# Edits to a minibinder against a lipocalin-like protein

The target is a lipocalin-like domain-containing protein from Hyphomicrobiales, possibly a single domain of it: MAPTLPAPASLRRTSTPSRIPVRPNGPREPFASRWRMTSLQITDSQGKKADVPYSGQVIFSQSGTLSVQAMDQDPAAKPTTYTANGYEAYYGPVAIDEEKSTFTITVESSLVRNLIGQELQRVFEVAGDHLVITPVDPEEGWRVTYERL

The starting design is a 92-residue minibinder: MIYRFKTKNLEVDVKIPENQPFGIISNAKSQKKILDFLEKAFEELDVDEESKKLLDEIEKDSKNGRLYLPELEKLLKLLSKFDNFSVEEIDQ

Predicted starting complex, target first:
């Protein structure tokens, strides 16, 4: 019987947000805000931290959805389980756990169809106009930073 | 998830995180274990040219910090033809 690769699944972890300068009337931090990606950091096979040339935007709407756009700006980037032609796009309803500083998006629509219906959980941390998103399992080795638009 | 990669003479357990950002393996320990295993496994297995070319691509991508899950899966499917090669999900 042929072996298969693992399927993606949900994550969990904790972080604490800091002050937000404007108090929204809708969902809480980082919510009712638009965020431009400023970095994606990964850890390469030699254990070195490396910035990946990604761009993107995440939007937490007042109506309780999260919209994600991201692009690997390397023209040689190959398709992945999240991207087609280097581009990642999906959205869906988002649930917030303020005590654990996590959010979970249930993917309603996606460029890469196998994401539809999945629950993706992330840890968030907000400090002023900066947002950091990290995995629930820190051994995944990635870290994304954003600035508020 | 932890996966056990085996040949007759090799065995390694690798954690492959379930929810990869951008669909790449971004964990240095896992990348190194997979690449080291594949290089050694290719010495044991009489692999075809398609498998050799795919490993070359995976190694090239890894020098840029990118281990793509779909490429890895394709190579593992090619290797699954060998009786003495296996990849199994193990309980945690």
């Amino acid at each position: 019987m042929a072996p298969t690769l693992p399927a993606p699944a949900s994550l969990r972890r904790t972080s604490t947000p800091s002050r937000i300068p404007v108090r929204p009337n809708g969902p809480r931090e980082p919510f009712a805000s638009r965020w431009r990606m400023t970095s994606l950091q990964i850890t390469d096979s030699q254990g070195k931290k490396a910035d990946v040339p990604y761009s993107g935007q995440v939007i937490f709407s007042q109506s309780g959805t999260l919209s994600v756009q991201a692009m690997d700006q390397d023209p040689a980037a190959k398709p992945t389980t999240y991207t087609a032609n280097g581009y990642e796009a999906y959205y869906g309803p988002v649930a917030i756990d303020e005590e654990k500083s996590t959010f979970t998006i249930t993917v309603e629509s996606s460029l890469v169809r196998n994401l539809i219906g999945q629950e993706l959980q992330r840890v968030f941390e907000v400090a002023g106009d900066h947002l950091v998103i990290t995995p629930v399992d820190p051994e995944e080795g990635w870290r994304v930073t954003y600035e508020r638009l | 998830m932890i996966y056990r990669f085996k040949t007759k003479n090799l065995e390694v357990d690798v954690k492959i995180p379930e929810n990869q950002p951008f669909g790449i393996i971004s964990n240095a320990k896992s990348q190194k274990k997979i690449l080291d295993f594949l290089e050694k496994a290719f010495e044991e297995l009489d692999v075809d040219e398609e498998s050799k070319k795919l490993l070359d691509e995976i190694e090239k991508d890894s020098k840029n910090g990118r281990l793509y899950l779909p490429e890895l899966e394709k190579l593992l499917k090619l290797l699954s033809k060998f009786d003495n090669f296996s990849v199994e999900e193990i309980d945690q």

The site spans target strands and loops. It offers nonpolar surface at L40, I42, Y54, L120, W142 and V144, an acidic loop bearing D137, E139 and E140, and other charges at D72, K78 and R122. All structures and binding effects described here are inferred by computation, not observed.

Each variant is built on, and compared with, the working design, the best one so far. Residues belong to the binder unless marked as the target's.

## 1. N64K

N64K is predicted to be neutral. N64, in helix 2, has no stable target contact, and lysine only grazes target I42, D44 and A50. The added charge forms no salt bridge, and the starting design is kept.

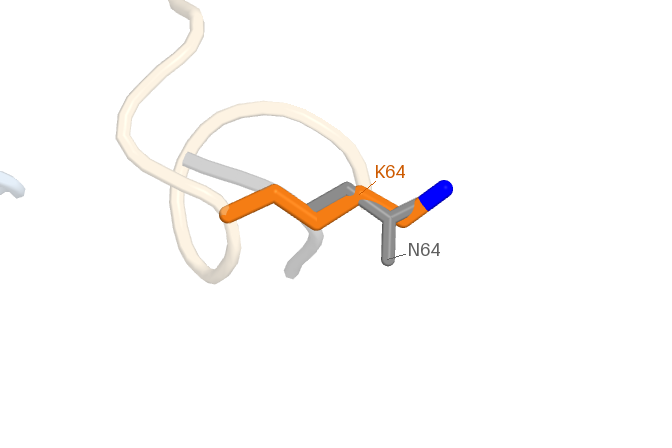
N64K, with the old side chain in gray and the new in orange; target residues, blue in close-ups, are too distant to be drawn here. These views use one predicted model apiece and draw its polar contacts as dashes; the text goes by what most predictions agree on, which may be fewer bonds.

## 2. E18S

The calculation is indifferent to E18S. Neither glutamate nor serine at this loop position engages the target steadily, which may be why the charge is dispensable. The edit is not retained.

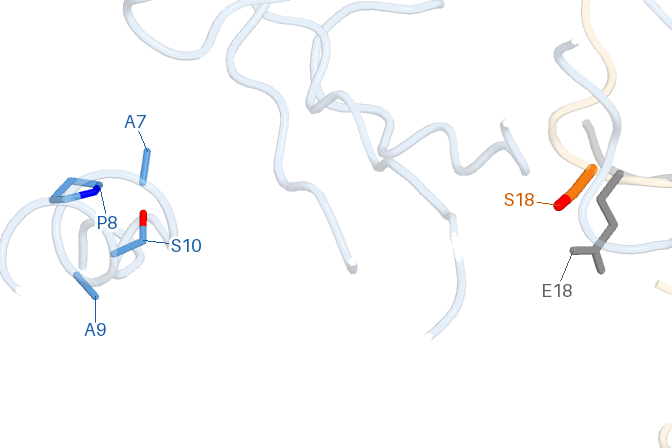
E18S with target A7, P8, A9 and S10.

## 3. A28P

A28P is predicted to be beneficial. In helix 1, alanine rests against target T43 and S45, whereas proline keeps only T43. Nearby, S26 gains a hydrogen bond to target E140 but leaves target I42, and N27 loses its bond to the target E139 backbone. Proline often suits the start of a helix and may steady the preceding loop. This variant becomes the working design.

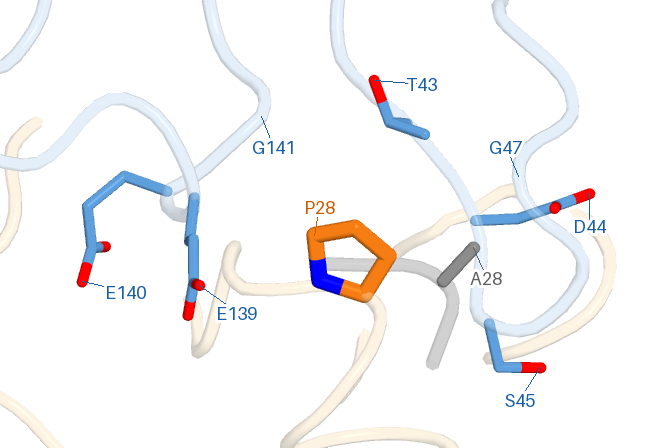
A28P with target T43, D44, S45, G47 and E139 to G141.

## 4. Q20G

Q20G is disfavored by the calculation. Glycine preserves this loop residue's backbone hydrogen bond to target Y82, but S26 loses its bond to target E140 and R66 a salt bridge with target D74. Greater backbone freedom may loosen the binding loop. The edit is discarded.

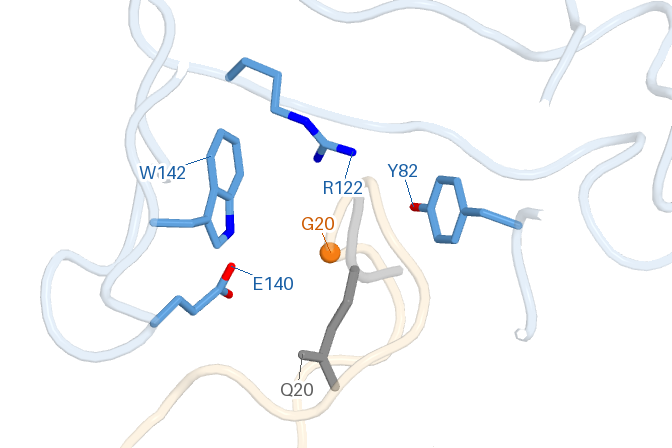
Q20G with target Y82, R122, E140 and W142.

## 5. Q20N

Q20N gives a large predicted gain. Asparagine gives up the backbone hydrogen bond to target Y82 and merely brushes that residue, while S26 now lies against target G141. Since glycine kept the bond and fared worse, the bond seems not to be decisive. A short polar side chain may favor a better loop shape, though the contacts do not account for the size of the gain. Q20N joins A28P in the working design.

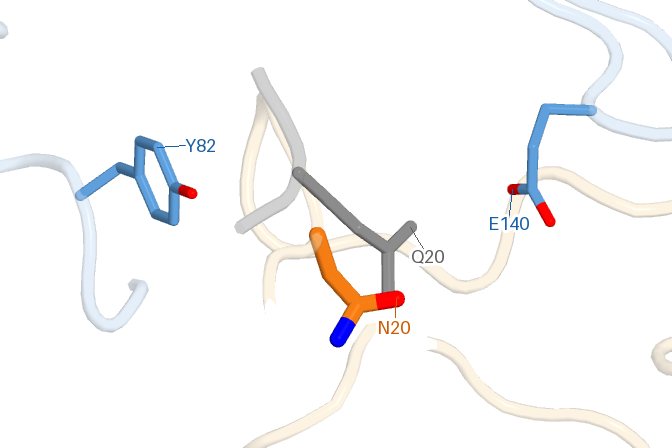
Q20N with target Y82 and E140.

## 6. Y68T

Y68T is computed to be strongly unfavorable. The loop tyrosine lies against target K78 and T80, but threonine reaches only T80. The salt bridge from E71 to target K78 also disappears, as do the contact of I24 with target I42 and a hydrogen bond from Q31. New contacts by D61, S62 and R66 do not compensate. The ring plausibly supports the lysine's aliphatic chain, and Y68 stays.

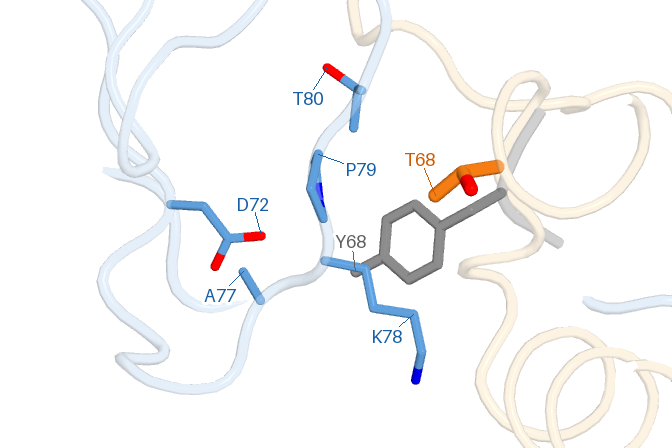
Y68T with target D72 and A77 to T80.

## 7. D61Y

A large predicted loss follows D61Y. The aspartate in helix 2 forms a salt bridge with target K78. Tyrosine instead leans on that lysine and hydrogen-bonds to the target A76 backbone, and E71 loses its own bridge to the lysine. Packing appears a poor substitute for charge pairing here, so D61 is kept.

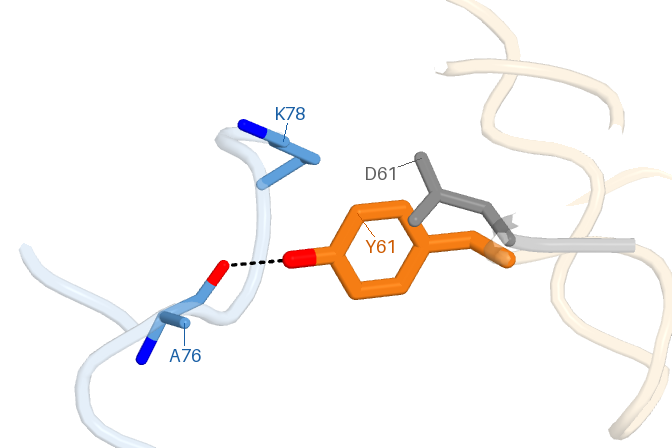
D61Y with target A76 and K78.

## 8. P21L

P21L is predicted to be strongly deleterious. Both side chains contact target W142, but with leucine the neighboring F22 loses target W142 and V144, and K15 loses its salt bridge with target E139. Proline's constrained backbone probably helps seat F22 on the nonpolar patch. The working design is unchanged.

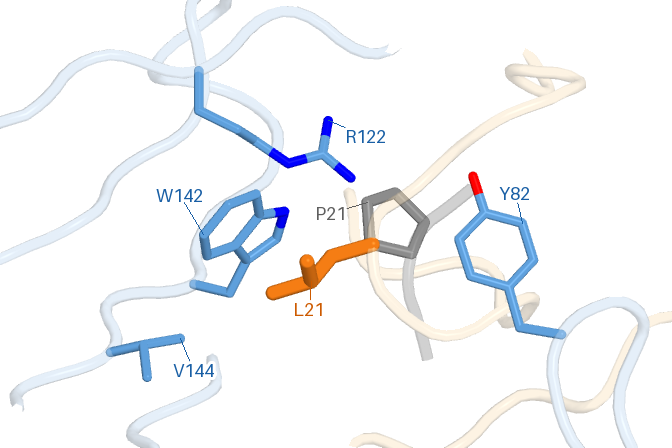
P21L with target Y82, R122, W142 and V144.

## 9. K32E

The calculation strongly disfavors K32E. The lysine in helix 1 only skims target S45 and Q46, and glutamate makes no lasting contact. S26 also loses its contacts with target G141, and its bond to target E140 switches to the backbone. Reversing the charge near an acidic part of the target may disturb the fit, although no direct repulsion is evident. K32 is retained.

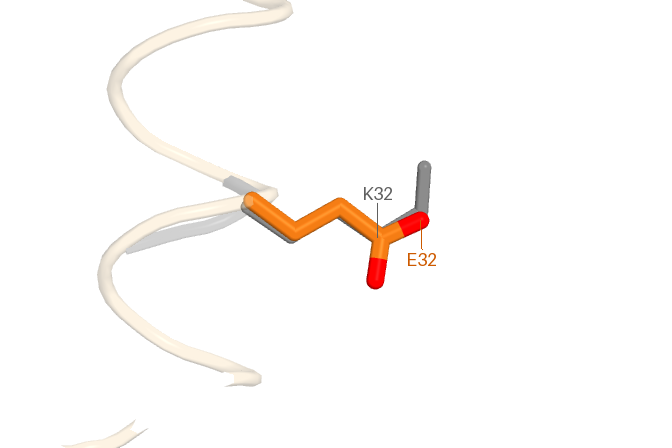
K32E, with the old binder laid onto the new pose and no target residue near enough to draw.

## 10. N19D and E71D

Together, N19D and E71D are computed to be favorable. At loop position 19, aspartate keeps asparagine's packing against target L120 and adds a salt bridge with target R122. In helix 3, the shorter D71 preserves the bridge to target K78. The new charge pair is a plausible source of the gain, but neither edit is tested alone. Both enter the working design.

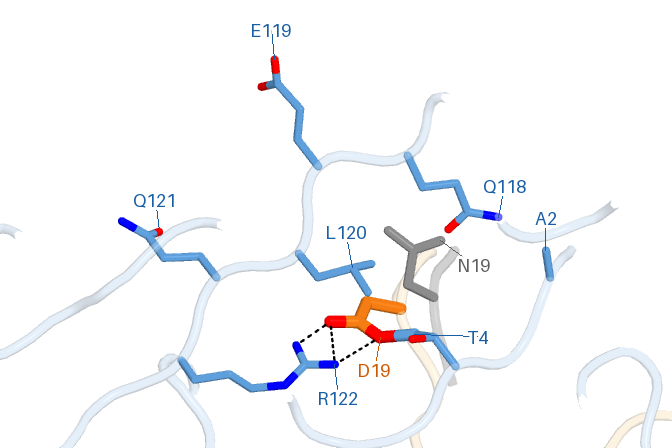
N19D with target L120, R122 and neighboring residues.

## 11. L69R

L69R brings a large predicted loss. The leucine in helix 3 has no persistent target contact, and arginine makes only glancing contact with target P79 and T81. Elsewhere, K15 loses target E139, I24 loses target I42, and S26 loses a hydrogen bond to target G141. Leucine may support the binder's own packing, a role ill suited to a charged residue. The edit is dropped.

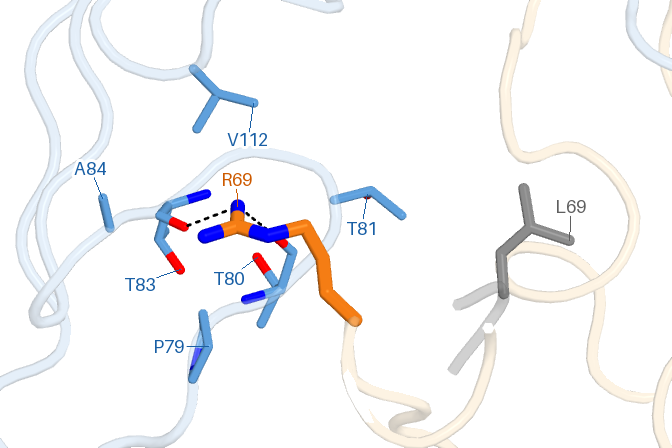
L69R with target P79, T80, T81 and nearby residues, the old binder laid onto the new pose.

## 12. P17F and N64K

P17F with N64K is predicted to be strongly deleterious. The loop proline contacts target E140, while phenylalanine spreads across target D137, E139 and E140. Position 64 goes from grazing target I42 and A50 to grazing I42 alone. The pose shifts, and S26 loses its hydrogen bonds to target E140 and G141. N64K was neutral in an earlier background, which casts suspicion on the bulky ring without isolating it. Neither edit is kept.

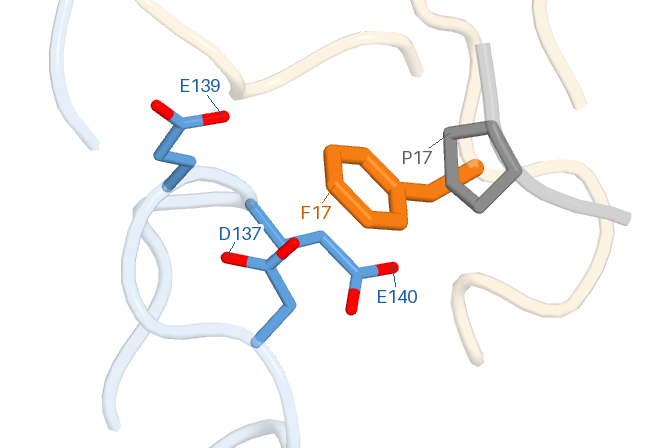
P17F with target D137, E139 and E140.

## 13. P17F and P70E

The combination of P17F and P70E is computed to be unfavorable. Phenylalanine again covers the target's acidic loop, and position 70, in helix 3, moves from target T80 to P79. The pose shifts, adding contacts at positions 19 to 21 but breaking the bridge from D19 to target R122 and hydrogen bonds from S26 to target E140 and G141. Both P17F variants move the binder, suggesting that the ring fits poorly, though P70E may contribute. Both prolines remain.

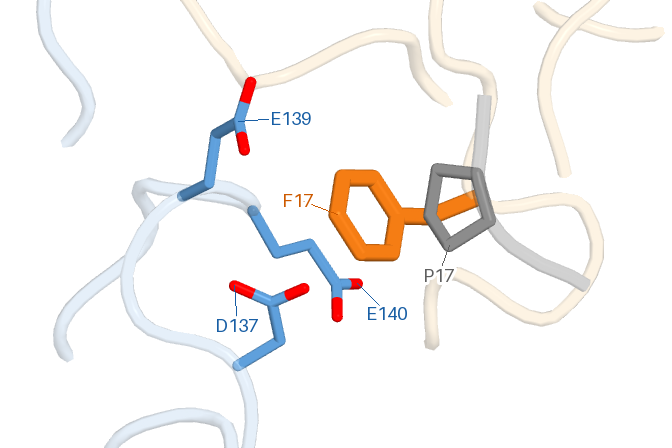
P17F with target D137, E139 and E140, the old binder laid onto the new pose.

## 14. D83K

D83K is strongly disfavored by the calculation. This loop position has no regular target contact with either side chain. K15 loses target E139 and S26 a bond to target G141, while P21 gains target Y82 and R122. These distant changes leave the cause unclear, and D83 is kept.

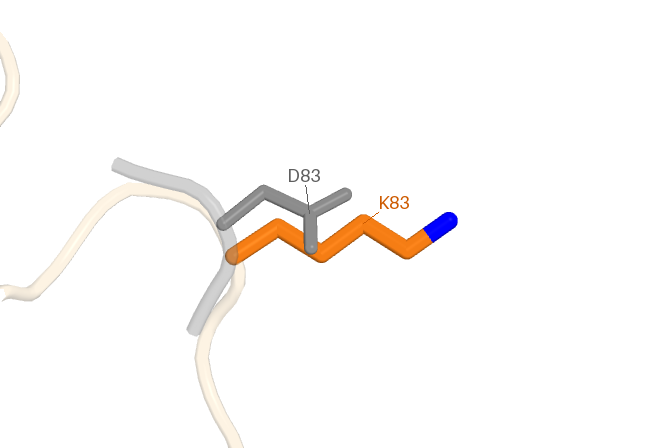
D83K, with no target residue close enough to be drawn.

## 15. N20H and S26P

For N20H with S26P, the result is a large predicted loss. Histidine lightly touches target T81 and Y82, where asparagine has no stable contact. Proline packs against target E140 and W142 and keeps a backbone-to-backbone bond with target G141, but loses serine's other hydrogen bonds to target E140 and G141. K15 and P17 also lose contacts with the acidic loop. The missing hydroxyl is a plausible cause, although the edits are not separated. Neither is adopted.

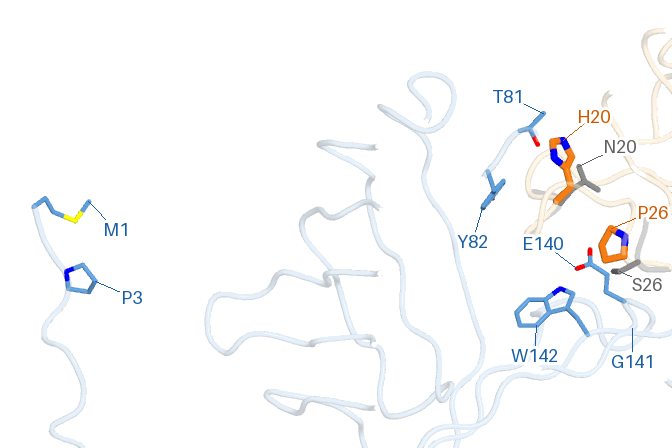
S26P and N20H with target T81, Y82, E140, G141 and W142.

## The final design and what the target favors

The best design is variant 10, which carries N19D, Q20N, A28P and E71D. It shows a large predicted gain over the start and has a confidently modelled interface.

Final sequence: MIYRFKTKNLEVDVKIPEDNPFGIISNPKSQKKILDFLEKAFEELDVDEESKKLLDEIEKDSKNGRLYLPDLEKLLKLLSKFDNFSVEEIDQ

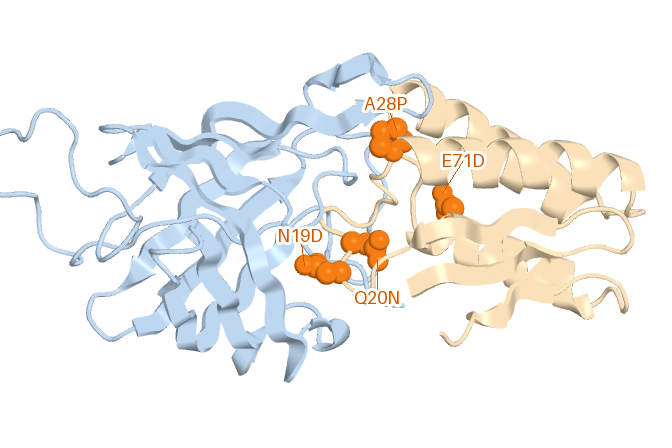
The final complex, with the target in pale blue, the binder in pale orange and the side chains that differ from the start as orange spheres.

The predictions favor a well-shaped binder loop on the target's nonpolar patch. P21 rests on target W142, the aromatic F22 on target L40, Y54, W142 and V144, and I24 on target I42. Asparagine is preferred at 20 and proline at 28. Position 26 appears to need a small hydrogen-bonding side chain for target E140 and G141, beside Q31, which bonds to the target backbone at T43 and S45.

Around this patch, the models favor complementary charges. K15 pairs with target D137 and E139, D19 with target R122, and R66 with target D72. Target K78 is held by the acidic E57, D61 and D71, together with the ring of Y68.

The predictions argue against glycine at 20, leucine at 21, tyrosine at 61, threonine at 68 and, less certainly, a bulky ring at 17. Little target contact does not make a position safe to change: charge edits at 32, 69 and 83 all give large predicted losses.